The target is Spore coat protein.

Target sequence: MKLLKTKNCLYYRNGDNKLSEYQLLTQFNPAFINKKIKMCEFQIESMYHLSASTTTCDEIMGVVSVSYPIEKLVIKIIETKARLQNYKNRSISNMVLLKMVLNHYTEREQKQVVKYMRSNGRYKPYNVIERLQGDLYQASIKQRSERQKQRNIAIENSKIARVNAYHQSSHVKVV

Starting minibinder: MSERLLRIAQLLWALFYDDYDPEEAARRLERRLGVSPREARELVRAFRSGDLEGLIRFDRRAERRARR

Co-folded model of the target and the binder:
């Protein structure tokens, strides 16, 4: 790692060219991901409890139970569940991407990353982790670009399939 | 993606954390998920190669079996 160059400092600004350590630990660390999901599930369950309580209290007043606070709370629950599902989906991709990137590292380096992740950053092998922050950032960009490319190919193949089905239908009509 | 696929990824990482070789990881995965030995080896291979699509294909097959 180069420690002194101004150009190198520019590459470490707030996620421009690499993941922050916060992103690395919150989006790619399997142990943190597990805890975050359990916390979010608990929060959603607590929202269901508030919904039941609000219904009871609002029945006394009548107006709130019929139309407004319950409806907004239900929408909030649905939105929170959707955000959690997106986090779960991204986390699966991120955990696998981390393993794919680590495959290019030596066994010693992989063990250092594992130790870093298990300690939630308390054990930090600086050179390996700085490299991982950059490599994983580049891999995530490449993966996004490849997914977009595959979506574009699938759209084009769908257009071709519709054209081919039309031509086959026309040939069948001749008979 | 399913809860099954999330649990599979979490378990595979836990087994990798503990530095089990592929065959021992597969045996432990078989016991923890109740999958066949062949399926466990398939999952371990997909994880070791970073093959997300392999994991997704397994999950889709498992979901279809559960709906029968």
């Amino acid at each position: 790692m180069k420690l002194l160059k101004t150009k190198n400092c520019l590459y470490y600004r707030n996620g421009d060219n690499k993941l922050s350590e916060y992103q690395l630990l919150t989006q790619f660390n399997p142990a943190f991901i597990n805890k975050k999901i359990k916390m979010c599930e608990f929060q959603i369950e607590s929202m269901y409890h508030l919904s039941a309580s609000t219904t009871t209290c609002d029945e006394i007043m009548g107006v709130v139970s019929v139309s407004y606070p319950i409806e907004k709370l239900v929408i909030k629950i649905i939105e929170t569940k959707a955000r959690l599902q997106n986090y779960k989906n991204r986390s699966i991709s991120n955990m696998v991407l981390l393993k794919m990137v680590l495959n290019h590292y030596t066994e010693r380096e992989q063990k250092q990353v594992v130790k870093y992740m298990r300690s939630n950053g308390r054990y930090k092998p600086y050179n390996v982790i700085e490299r991982l922050q950059g490599d994983l950032y580049q891999a995530s960009i490449k993966q996004r670009s490849e997914r977009q490319k595959q979506r574009n190919i699938a759209i084009e193949n769908s257009k071709i399939a519709r054209v081919n089905a039309y031509h086959q239908s026309s040939h069948v009509k001749v008979v | 993606m399913s809860e099954r696929l999330l649990r599979i990824a979490q378990l595979l990482w836990a087994l990798f954390y503990d530095d089990y070789d592929p065959e021992e990881a597969a045996r432990r995965l078989e016991r923890r998920l109740g999958v066949s030995p062949r399926e466990a080896r398939e999952l371990v291979r997909a994880f070791r190669s970073g093959d997300l699509e392999g994991l997704i294909r397994f999950d889709r097959r498992a979901e279809r079996r559960a709906r029968r």

Nothing here is measured in the lab; structures and binding effects alike are computational predictions.

## Leu6 and Trp13

Making p.Leu6Val and p.Trp13Phe in the binder is predicted to impair binding severely. The shorter valine keeps target Lys88 and Ile92 but loses Ile37. Phenylalanine loses target Leu98 and Lys99 and, lacking tryptophan's ring NH, the hydrogen bond to the Met95 backbone. Both losses may matter.

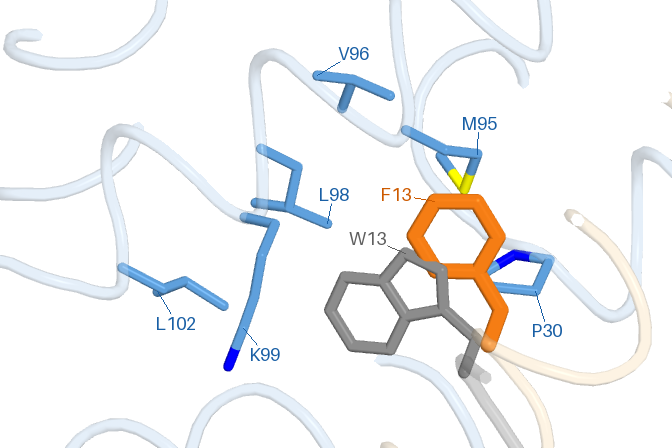
The replacement p.Trp13Phe, old side chain gray and new orange, with target residues including Pro30, Met95, Leu98 and Lys99 in blue. These views use one predicted model apiece and draw its polar contacts as dashes; only those that persist from model to model count as bonds in the text.

## Glu3 and Phe47

The variant with p.Glu3Asp and p.Phe47Tyr greatly underperforms in silico. Aspartate, one carbon shorter, drops the salt bridge to target Lys88, while tyrosine still rests against target Lys99. Binder Gln10 and Trp13 also lose their hydrogen bonds, suggesting a wider shift in the fit.

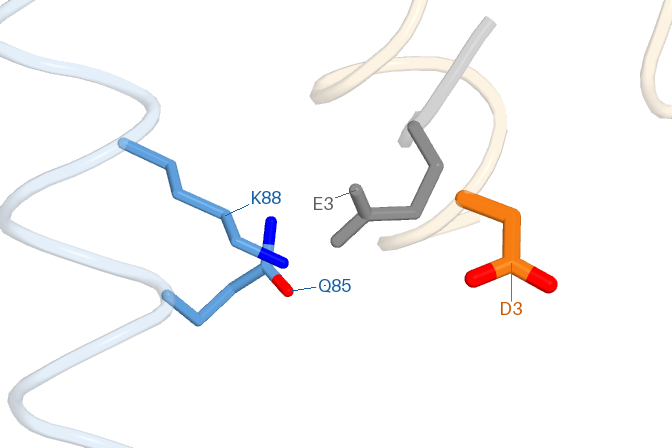
The site of p.Glu3Asp, with target Gln85 and Lys88.

## Ser2 and Leu6

Together, p.Ser2Lys and p.Leu6Arg are predicted to be very harmful. The binder can no longer be placed reliably. Its Ser2 only grazes the target, whereas Leu6 nestles among target Ile37, Lys88 and Ile92, a greasy, positively charged spot that probably disfavors arginine.

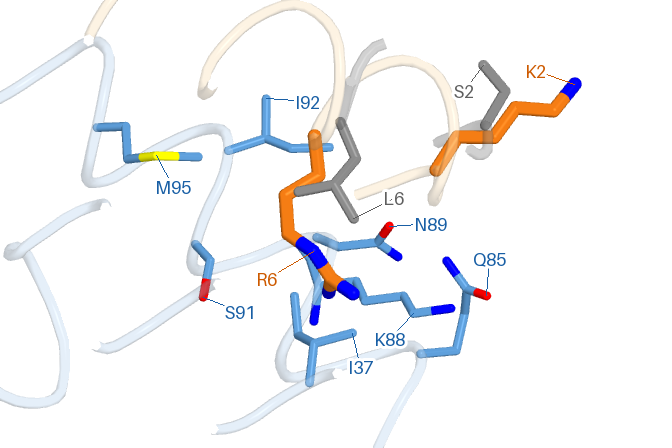
Overlaid on the earlier pose, p.Leu6Arg and p.Ser2Lys with target Ile37, Lys88 and Ile92.

## Phe16 and Phe47

Combining p.Phe16Lys with p.Phe47Asp is predicted to impair binding sharply, and leaves the binder's position uncertain. Both original rings lie against target Lys99, and binder Phe16 also meets target Val114. Lysine's long carbon chain offers a nonpolar surface that charged replacements may cover poorly.

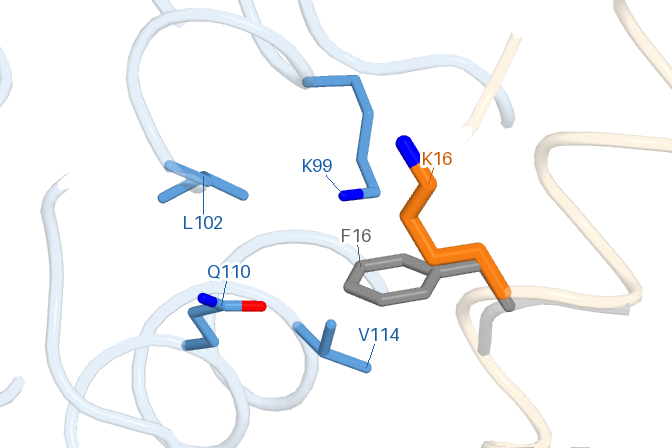
Target Lys99 and Val114 around p.Phe16Lys, superimposed on the earlier pose.

## Gln10 and Asp51

With p.Gln10Tyr and p.Asp51Ile, the design underperforms badly in silico. In the incumbent, Gln10 hydrogen-bonds to target Asn34 and Asp51 brushes target Val96. Tyrosine may be too bulky, but without a dependable model of this complex the cause stays open.

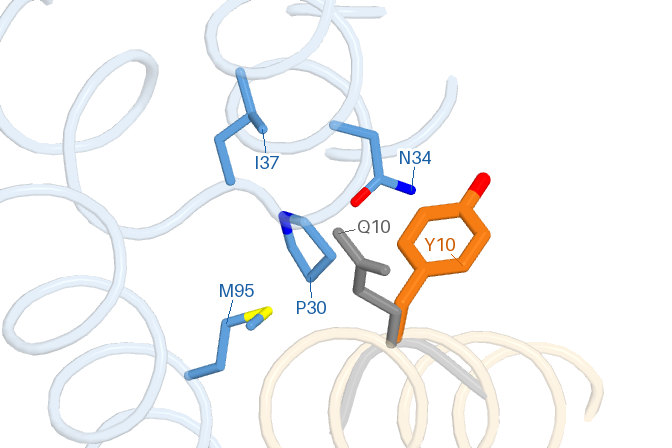
In the earlier pose, p.Gln10Tyr with target Pro30, Asn34 and Met95.

## Asp19 and Asp51

The pair p.Asp19Glu and p.Asp51Phe is predicted to be strongly harmful, with no clear docking arrangement. Binder Asp19 forms a salt bridge with target Lys111. Glutamate keeps that charge, so its extra length or the ring in the binder's loop at 51 could be responsible.

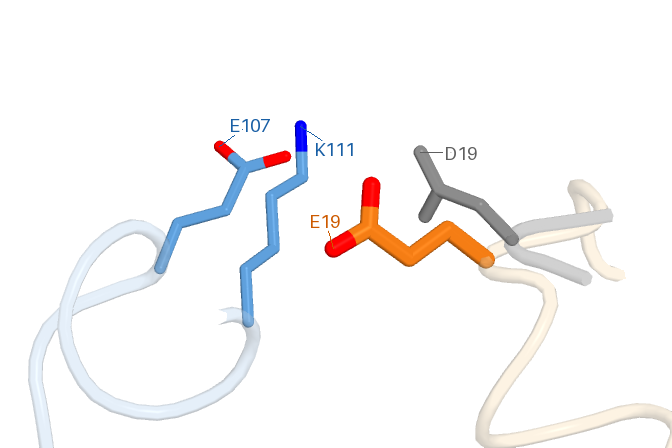
Target Glu107 and Lys111 beside p.Asp19Glu, mapped onto the earlier pose.

## Met1 and Glu3

Introducing p.Met1Phe and p.Glu3Arg is predicted to impair binding greatly, and no convincing complex emerges. The incumbent's Met1 touches target Asn89 and Ile92, and its Glu3 pairs with target Lys88. Arginine could turn that attraction into repulsion.

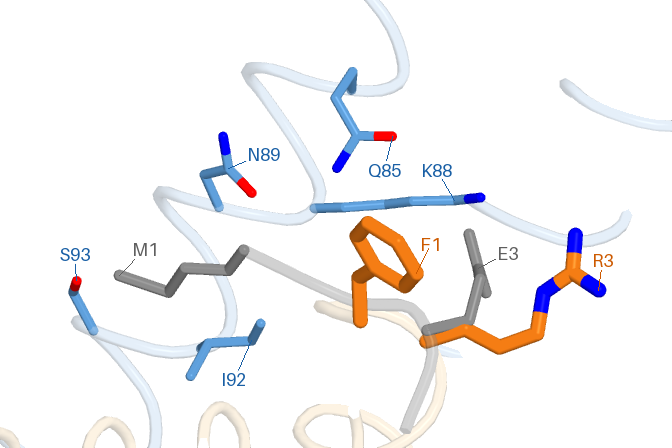
An overlay of p.Met1Phe and p.Glu3Arg on the earlier pose, with target Lys88, Asn89 and Ile92.

## Met1 and Phe16

A variant carrying p.Met1Pro and p.Phe16Lys heavily underperforms in silico, and its placement is unresolved. Rigid proline may fit poorly by target Asn89 and Ile92, while lysine again trades a ring for a like charge beside target Lys99.

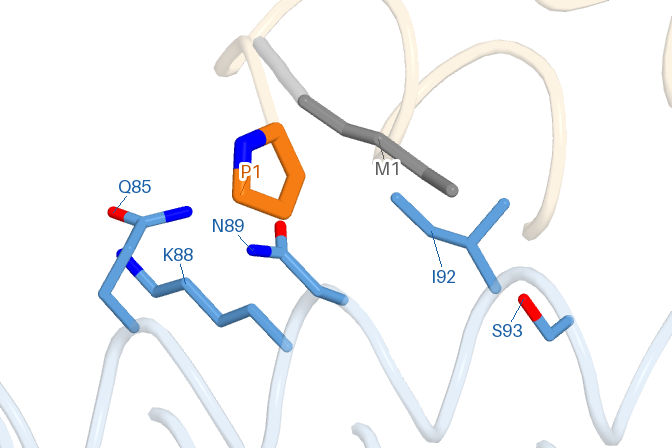
The replacement p.Met1Pro set on the earlier pose, near target Asn89 and Ile92.

## Leu5 and Asp18

The replacements p.Leu5Trp and p.Asp18Glu are predicted to be very harmful. Binder Leu5 originally leans on target Ile92, and Asp18 forms a salt bridge with target Arg118. Larger side chains may upset either fit, though the new contacts are too uncertain to tell.

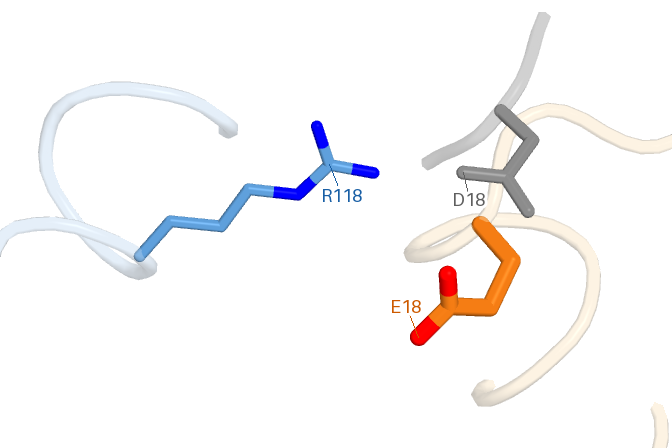
A view of p.Asp18Glu and target Arg118.

## Leu5 and Tyr17

Pairing p.Leu5Phe with p.Tyr17His is predicted to impair binding severely, leaving no trustworthy pose. Binder Tyr17 hydrogen-bonds to target Asn29 and spans target Pro30, Val114 and Arg118. Histidine may lack that reach, and phenylalanine may crowd target Ile92.

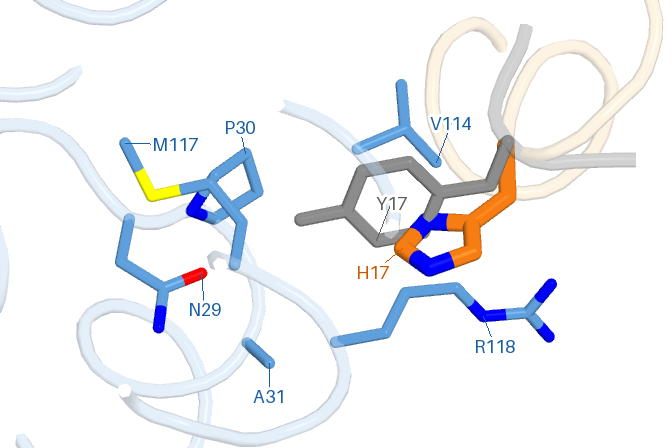
Target Asn29, Pro30, Val114 and Arg118 with p.Tyr17His, laid over the earlier pose.

## Gln10 and Ser49

The combination of p.Gln10Leu and p.Ser49Arg is predicted to improve binding, and becomes the incumbent. Leucine gives up the hydrogen bond to target Asn34 but still touches it, adding target Pro30 and Met95. Arginine, like serine, merely skims target Met100 and Asn103. Better nonpolar packing is a plausible reason, although neither replacement is tested alone.

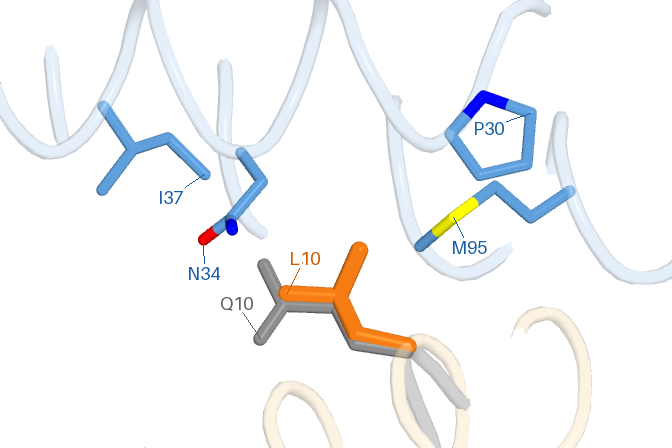
The replacement p.Gln10Leu among target Pro30, Asn34, Ile37 and Met95.

## Leu5 and Asp51

Adding p.Leu5Phe and p.Asp51Gln to the new incumbent is predicted to be highly harmful. The original residues sit by target Ile92 and Val96 respectively, but the variant cannot be docked with confidence, so contacts offer no explanation.

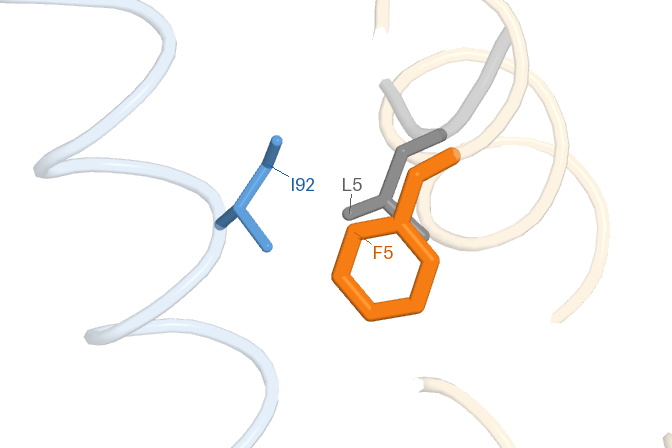
A close-up of p.Leu5Phe with target Ile92.

## Ala9 and Leu55

With p.Ala9Ile and p.Leu55Phe, the variant outperforms the incumbent in silico, and both replacements carry forward. The old side chains scarcely reach the target. Now isoleucine meets target Ile92 and Met95, phenylalanine covers target Val96, and binder Trp13 gains target Leu102. Together they appear to fill spare room over a hydrophobic patch.

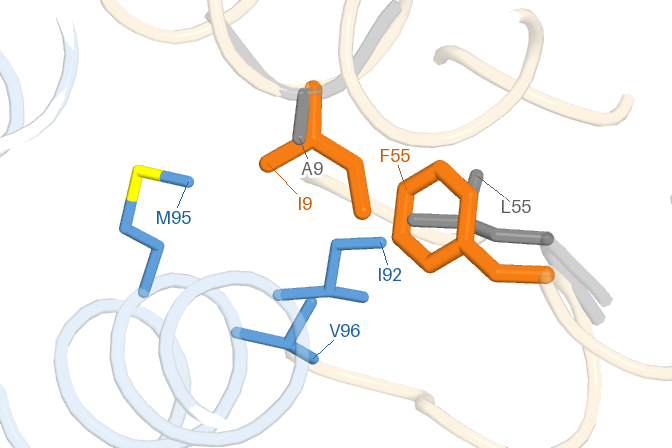
Both p.Ala9Ile and p.Leu55Phe, with target Ile92, Met95 and Val96.

## Ile9 and Tyr17

Making p.Ile9Phe and p.Tyr17Glu is predicted to impair binding sharply. Phenylalanine adds target Val96, and glutamate trades the hydrogen bond to target Asn29 for a salt bridge with Arg118. However, binder Leu10 loses target Asn34 and Met95, and binder Trp13 loses its hydrogen bond. The losses apparently outweigh the gains.

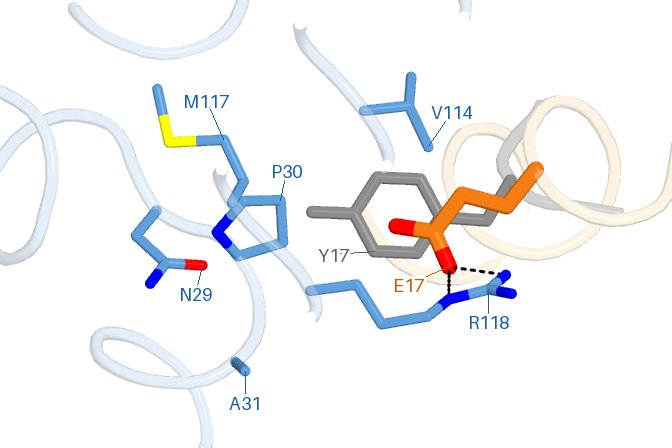
The site of p.Tyr17Glu, with target Asn29, Val114 and Arg118.

## Phe47 and Arg49

The p.Phe47Met and p.Arg49His variant underperforms by a wide margin in silico. Local contacts do not explain it: methionine retains target Lys99 and histidine stays peripheral. The binder's first helix may shift, since it gains target Ser91 and Gln110 while its Leu6 loses Ile37 and its Leu10 loses Asn34 and Met95.

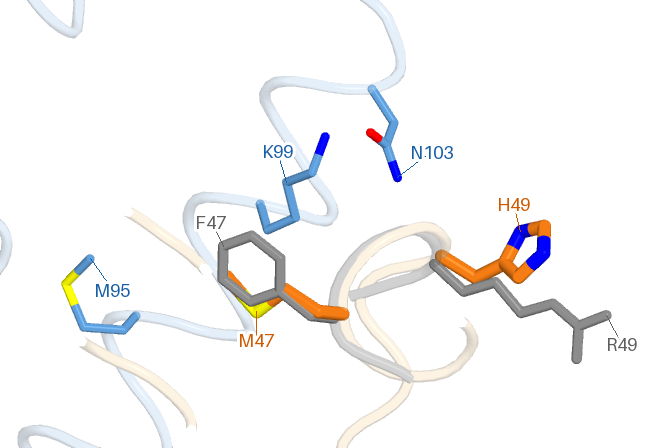
Target Met95, Lys99 and Asn103 alongside p.Phe47Met and p.Arg49His.

## Met1 and Phe55

Jointly, p.Met1Lys and p.Phe55Asn are predicted to be very harmful. The polar newcomers let go of target Ile92 and Val96 respectively, and binder Leu6 and Leu10 also lose packing. New contacts with target Pro30 and Asn103 seem unable to offset the uncovered hydrophobic surface.

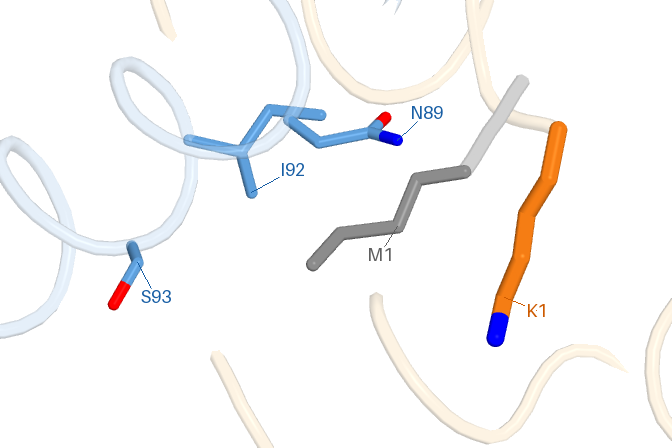
The replacement p.Met1Lys near target Asn89, Ile92 and Ser93.

## Met1 and Arg49

The pair p.Met1Val and p.Arg49Glu is predicted to be harmless but no real help, so the incumbent stays. Valine keeps target Ile92 and adds Asn89. Binder position 49 still hardly meets the target, which may be why it tolerates a reversed charge.

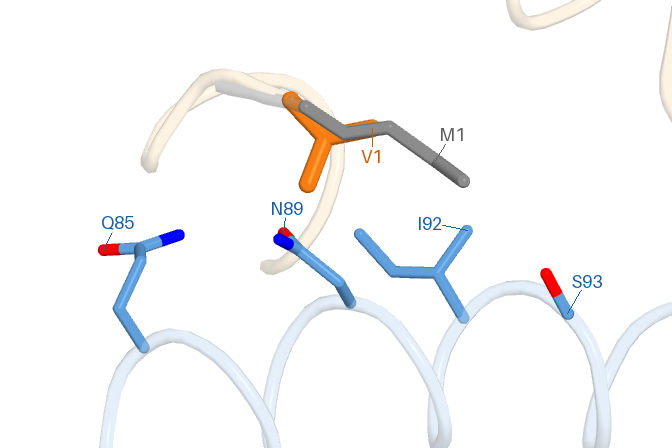
A view of p.Met1Val with target Asn89 and Ile92.

## What the target wants

The best design overall carries p.Ala9Ile, p.Gln10Leu, p.Ser49Arg and p.Leu55Phe. It outperforms the start in silico and has a confidently predicted interface.

Final sequence: MSERLLRIILLLWALFYDDYDPEEAARRLERRLGVSPREARELVRAFRRGDLEGFIRFDRRAERRARR

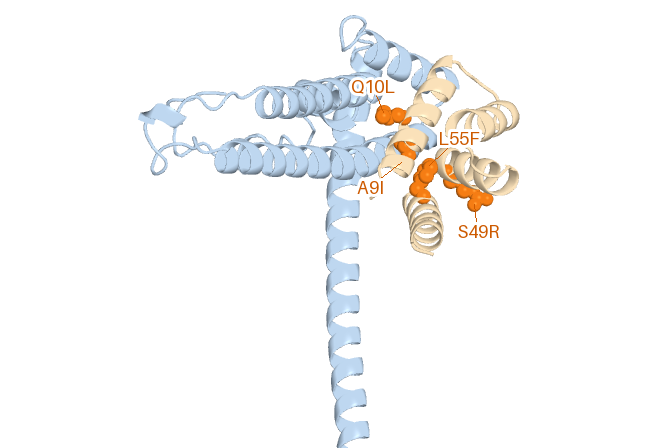
The final complex, target pale blue and binder pale orange, with side chains that differ from the start as orange spheres.

The predictions favor a hydrophobic face over target Ile92, Met95 and Val96: aliphatic side chains at binder positions 1, 6, 9, 10 and 52, and phenylalanine at 55. Binder Trp13, Phe16 and Phe47 gather around target Lys99, with the tryptophan also hydrogen-bonding to the target's Met95 backbone. Around this core, binder Glu3, Tyr17 and Asp18 make polar links to target Lys88, Asn29 and Arg118 respectively.

The predictions disfavor charged or polar residues on that hydrophobic face, and shrinking its aromatic anchors. Every variant altering binder Leu5 or Asp51 also fares poorly, whereas position 49 accepts either charge. Because all replacements come in pairs, these single-position preferences remain inferences.